A lone tyrosine, set in a loop near the end of the chain, is the most distinctive residue of the site considered here on acetyl-CoA synthetase.

Target sequence: MPSASSGPCRAGHAEVSVSPGDPVRRRLCVRPGAVVTLVLRPRMDDKRWTGVVSSAPALVAPSEWGLDADGTAHATLRCAGTRGGTAKVTVVAKAPDVAGAARPAFTLDVDVVPYAQQG

The starting design is a 70-residue minibinder with two helices, and the model cannot place it reliably on the target.

Starting sequence: NLADYSPAQQKRLKELWAMNDAFNDWIDEQEARFKAKGGLSAAERRRFEEWKYEQEMKYYHKMAPKYEAL

A model of the two together, with the target as the first chain:
Amino acid sequence: MPSASSGPCRAGHAEVSVSPGDPVRRRLCVRPGAVVTLVLRPRMDDKRWTGVVSSAPALVAPSEWGLDADGTAHATLRCAGTRGGTAKVTVVAKAPDVAGAARPAFTLDVDVVPYAQQG
Amino acid sequence: NLADYSPAQQKRLKELWAMNDAFNDWIDEQEARFKAKGGLSAAERRRFEEWKYEQEMKYYHKMAPKYEAL
């Protein structure tokens, strides 16, 4: 079980769980090197989680993506940017029988905050 | 995304990720040992958190140039 460092930002292993009815946009503060496990419970509508993308993969990289038989999605986000910055991580969903591209359905704004002493 | 890197860069990146995983696992183990002591005061918890921050800062400071070299 990952635990918080002595700052407000998550370090090491962290988990973000999303359930139906939760806010569809959330913010997370992390330290460089954090590994975030994003767990999205099955949707209550006809859509399925289909993938994850990052606006800044050099800063926050989706490294793994999986979909369980029950529709739970798992993504691993590796937060490597040492100078810091913000990445918008978007999880997309699509109804399987409908033509067209998957659409954004959850957003995690990840702020990567460097450690104070980098010299 | 990962596909934007060459195969050599991808291998290097995965090696760096594995090093981070080992470090994070080591920290988790130290924290588990700390918490297993029981009866922890606020001062003891603060000292552990300060120790943890220092270890994380030192380790990830050393990792920064390796990622920037990709």

All structures and effects on binding described here come from prediction rather than experiment. Mutations always refer to the binder, and each variant is built on the running best and compared with it.

## Variant 1

Grafting E31F and E56Q onto the starting design loosens its predicted grip. The mutations replace an acid on helix 1 with an aromatic ring and one on helix 2 with an amide. The binder still has no reliable placement, so contacts cannot explain the decline.

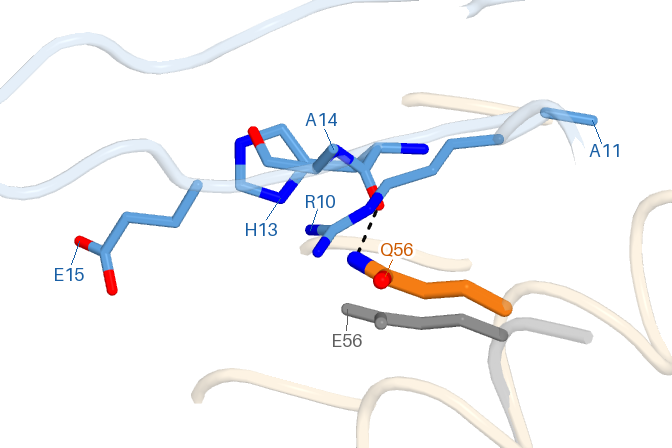
E56Q near target A11 and H13, with the old binder laid onto the new pose; in close-ups the old side chain is gray, the new one orange and target residues blue. Here and below, any dashes link polar atoms that lie close in one sampled model; the text follows the consensus of the predictions, so the two can differ.

## Variant 2

For D21E with E31D, predicted binding is lower. One helix 1 acid lengthens and another shortens, preserving charge, and the pose stays uncertain.

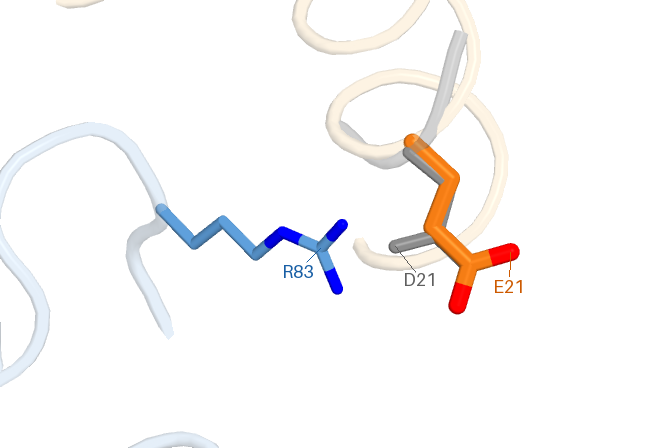
D21E near target R83, with the old binder laid onto the new pose.

## Variant 3

Once E49S and E56I are made, the binder is expected to grip more loosely. Two helix 2 acids become a small polar residue and a branched hydrophobic one, but no dependable interface appears.

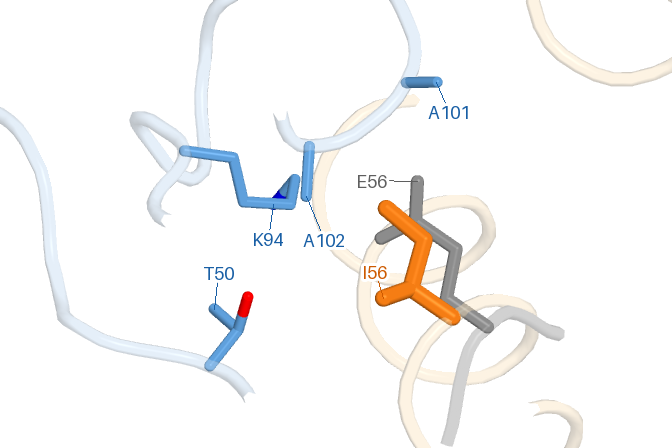
E56I near target T50, K94, A101 and A102, with the old binder laid onto the new pose.

## Variant 4

With D25H and E49N, modelled binding deteriorates. Removing an acid from each helix leaves the placement unresolved, and the starting design remains the running best.

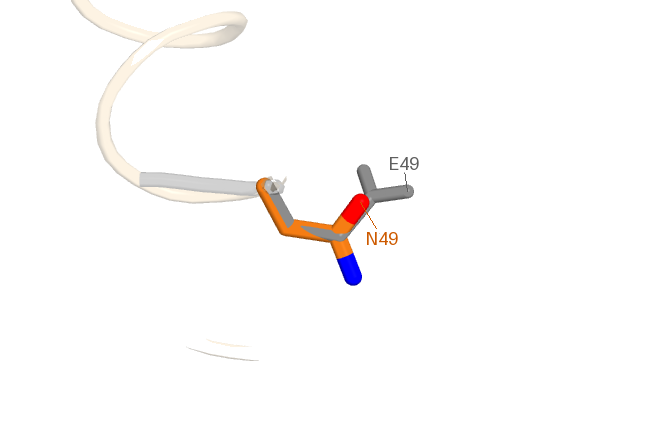
E49N, with the old binder laid onto the new pose and no target residue close enough to draw.

## Variant 5

The model's output for N24F with D25N is improved binding, and both mutations are carried forward. The binder now adopts a defined pose. On helix 1, F24 rests against target A11 and G12, while N25 only grazes target H13. Alanine and glycine leave the loop backbone accessible, which plausibly suits a flat ring, although neither mutation is tested alone.

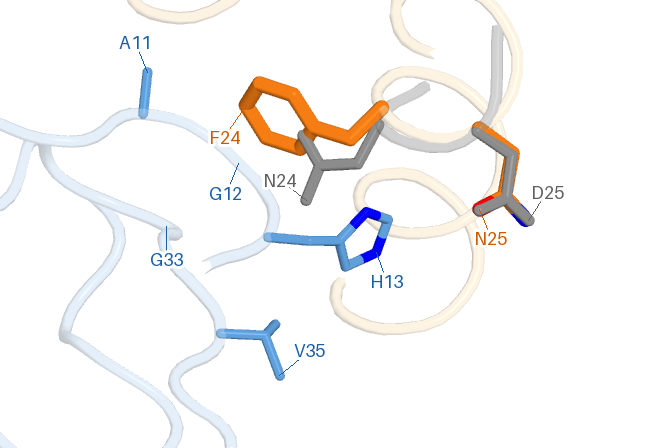
N24F and D25N beside target A11, G12, H13, G33 and V35.

## Variant 6

Grafting Y53N and Y67A onto the running best weakens its predicted hold. On helix 2, Y53 lies against target Y115, whereas N53 makes no lasting contact. Y67 covers target G81 and T82, but A67 reaches only G81. Binder N20 also loses its hydrogen bond to the backbone of target G33. The smaller side chains probably bury too little surface.

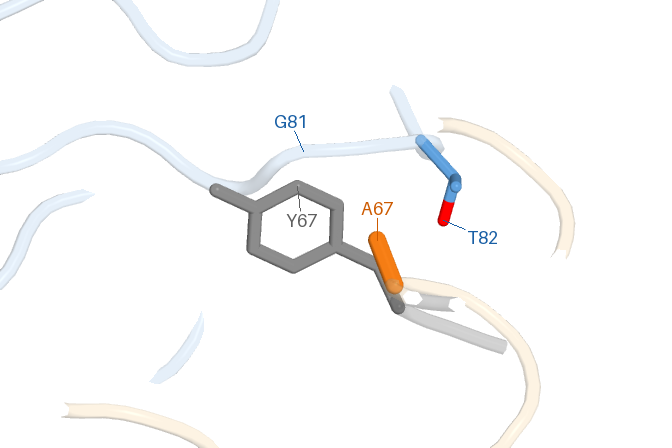
Y67A beside target G81 and T82.

## Variant 7

For D28P, Y53L, M57R and Y67F together, predicted binding is much lower, and the pose becomes unreliable. In the running best, D28 hydrogen-bonds to target H13, Y53 and M57 contact target Y115, and Y67 contacts target G81 and T82. Proline cannot make that hydrogen bond and may distort helix 1, but the four effects cannot be separated.

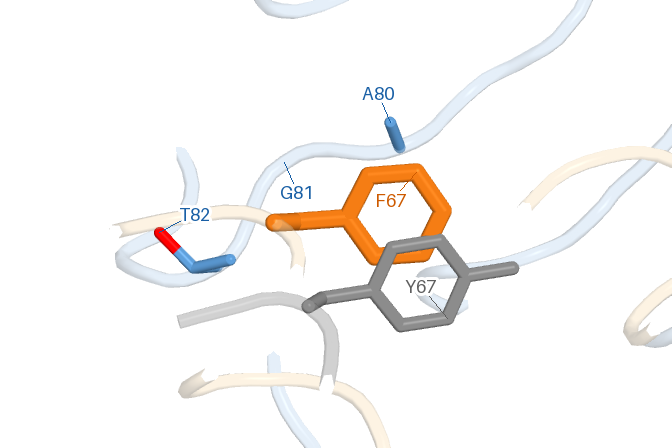
Y67F beside target A80, G81 and T82.

## Variant 8

Once E49H and Y60F are made, the binder is expected to grip far more loosely, with no dependable pose. E49 has no stable target contact to lose. Y60, on helix 2, nestles among target P32, T82 and Y115 and hydrogen-bonds to the T82 backbone. Phenylalanine keeps the ring but lacks the hydroxyl, making the loss of that bond the likelier cause.

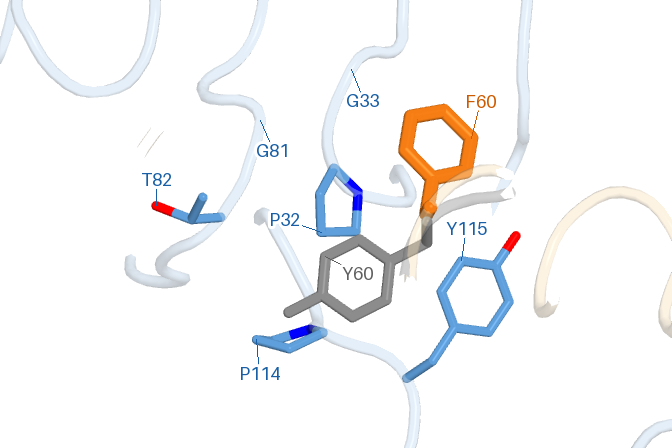
Y60F near target P32, T82 and Y115, with the variant laid onto the earlier design's pose.

## Variant 9

With N1S and A64K, modelled binding improves, giving a new running best. At the binder's N-terminus, N1 rests on target P57, which S1 merely brushes. On helix 2, K64 contacts target T82 as A64 does, while binder E68 loses its contact with T82. Lysine's longer chain may cover the threonine better, but the contacts do not clearly explain the gain.

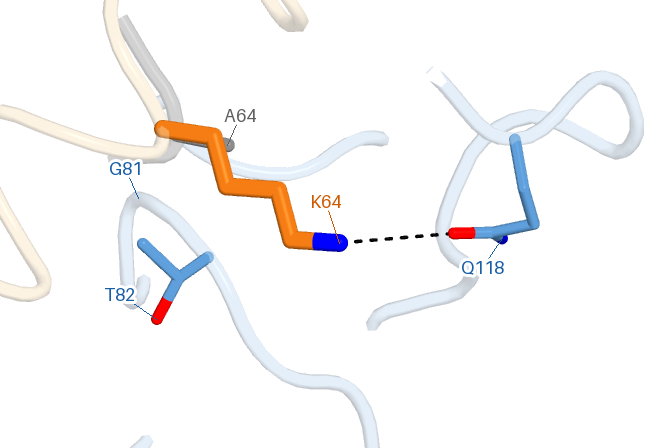
A64K beside target G81, T82 and Q118.

## Variant 10

The model's output for N20D with H61F is improved binding, and both mutations are kept. On helix 1, D20 gives up the hydrogen bond from N20 to the backbone of target G33 and now only skims that residue. On helix 2, H61 touches target Q118, whereas F61 settles against target Y115 and Q117. A more hydrophobic ring beside the tyrosine may outweigh the lost bond.

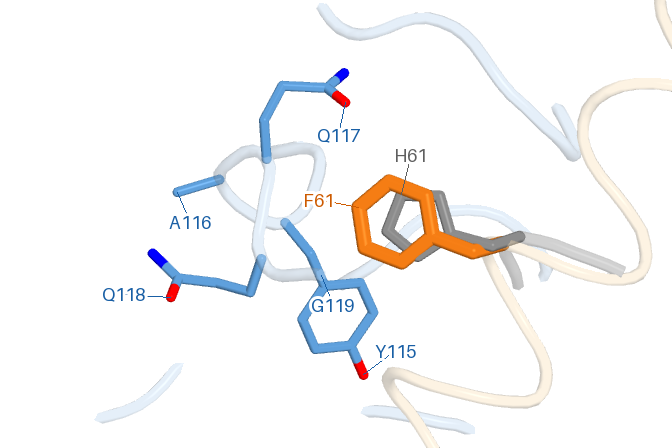
H61F beside target Y115, A116, Q117 and Q118.

## Variant 11

Grafting M57E and E68D onto the running best leaves its predicted grip about the same, and neither is adopted here. E57 lies against target Y115 as M57 does, presumably through its methylene groups. D68 gains a hydrogen bond to target T82, where E68 has no persistent contact, yet the pair brings no net benefit.

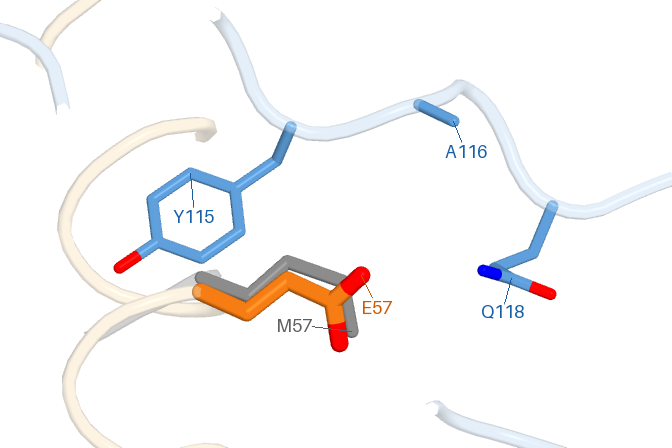
M57E beside target Y115, A116 and Q118.

## Variant 12

For D21E, F24L, Y53W and K64N together, predicted binding is far lower, and the placement becomes uncertain. The mutations disturb four contacts with the target: the D21 salt bridge to R78, F24 on A11 and G12, Y53 on Y115, and K64 on T82. The first three substitutions broadly preserve chemical character, so length and shape may matter, though no single cause is isolated.

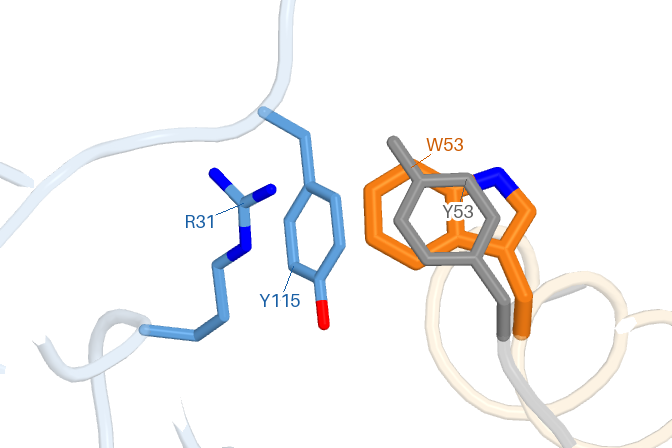
Y53W near target R31 and Y115, with the variant laid onto the earlier design's pose.

## Variant 13

Once W17D, F24S, D28R and Y60I are made, the binder is expected to hold far more loosely, and its pose is lost. Three aromatics disappear: W17 from target R78, F24 from target A11 and G12, and Y60 from its hydrogen-bonded seat at target T82. The acid paired with target H13 also becomes a long base. Any of these changes could contribute.

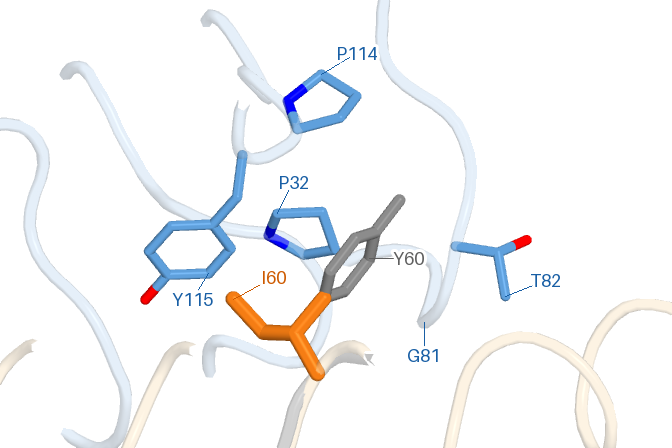
Y60I near target P32, T82 and Y115, with the variant laid onto the earlier design's pose.

## Variant 14

With S1N and M57E, modelled binding deteriorates. S1 lightly touches target P57 and A58, whereas N1 has no consistent contact; position 57 stays against target Y115. Because M57E is also present in the neutral variant 11, the return to asparagine is the likelier cause, though such faint contacts explain little.

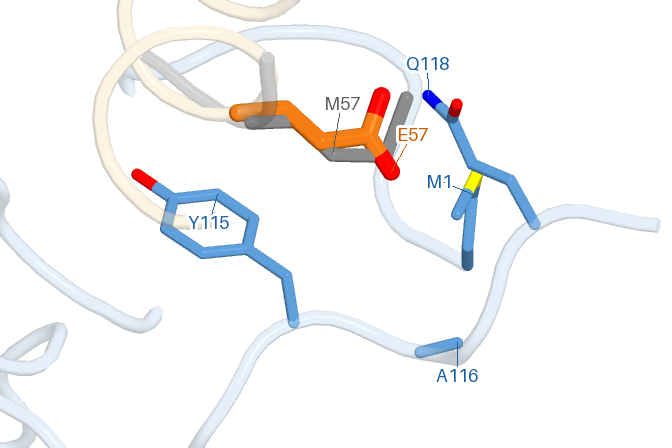
M57E beside target M1, Y115, A116 and Q118.

## Variant 15

The model's output for Y60F with F61Q is severely impaired binding. F60 keeps target P32 but shifts to G33 and G81, losing T82, its backbone hydrogen bond and Y115. Unlike F61, Q61 misses target Y115 and only grazes Q117.

Elsewhere, binder W17 gains contact with target S63, Y53 hydrogen-bonds to the target A116 backbone, and E56 trades contact with target A11 for a hydrogen bond to Y115. These additions evidently fail to compensate for the changes at positions 60 and 61.

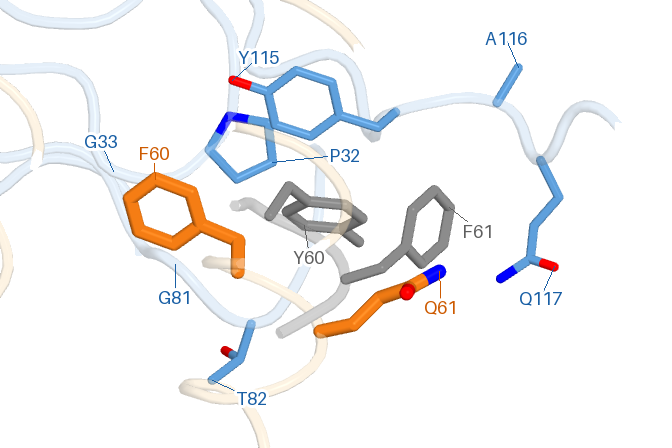
Y60F and F61Q beside target P32, G33, G81, T82, Y115 and Q117.

## Variant 16

Grafting E29A, Q55R, M57E and Y59H onto the running best tightens its predicted grip, and all four are retained. Only position 57 makes steady contact, lying against target Y115 before and after, and M57E brings no gain in its other combinations. The remaining mutations might act through helix stability or overall charge, but the contacts leave the improvement unexplained.

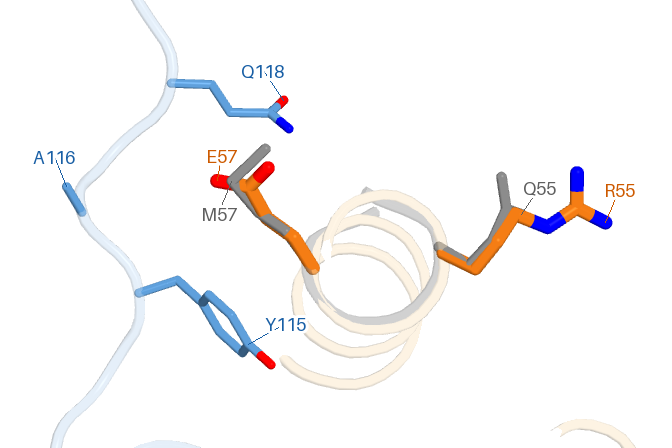
M57E and Q55R, with target Y115, A116 and Q118 drawn.

## What the predictions favor

Variant 16 is the best design overall, with a confidently modelled interface and far better predicted binding than the start. It carries N1S, N20D, N24F, D25N, E29A, Q55R, M57E, Y59H, H61F and A64K.

Final sequence: SLADYSPAQQKRLKELWAMDDAFFNWIDAQEARFKAKGGLSAAERRRFEEWKYEREEKHYFKMKPKYEAL

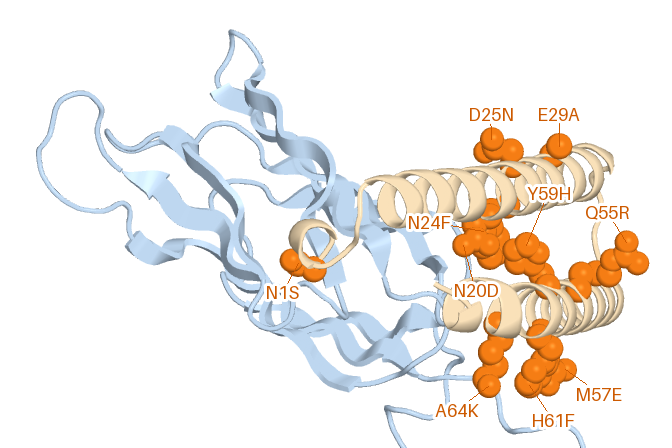
The whole final complex, with the target pale blue, the binder pale orange and side chains that differ from the start as orange spheres.

On helix 2, the predictions favor tyrosine at position 60, which contacts target P32, T82, P114 and Y115 and hydrogen-bonds to the T82 backbone. Binder Y53 and F61 add rings against target Y115, while position 57 accepts methionine or glutamate. Binder K64 and Y67 cover target T82, with Y67 extending to G81, and E56 rests on target A11.

On helix 1, they favor phenylalanine at position 24 over target A11 and G12, W17 and a short acid at position 21 against target R78, and D28 hydrogen-bonded to target H13.

Because every variant combines mutations, these preferences remain inferences. The changes to avoid are those that accompany the predicted losses: removing the Y60 hydroxyl, replacing the interface aromatics, and altering the aspartates that face target R78 and H13.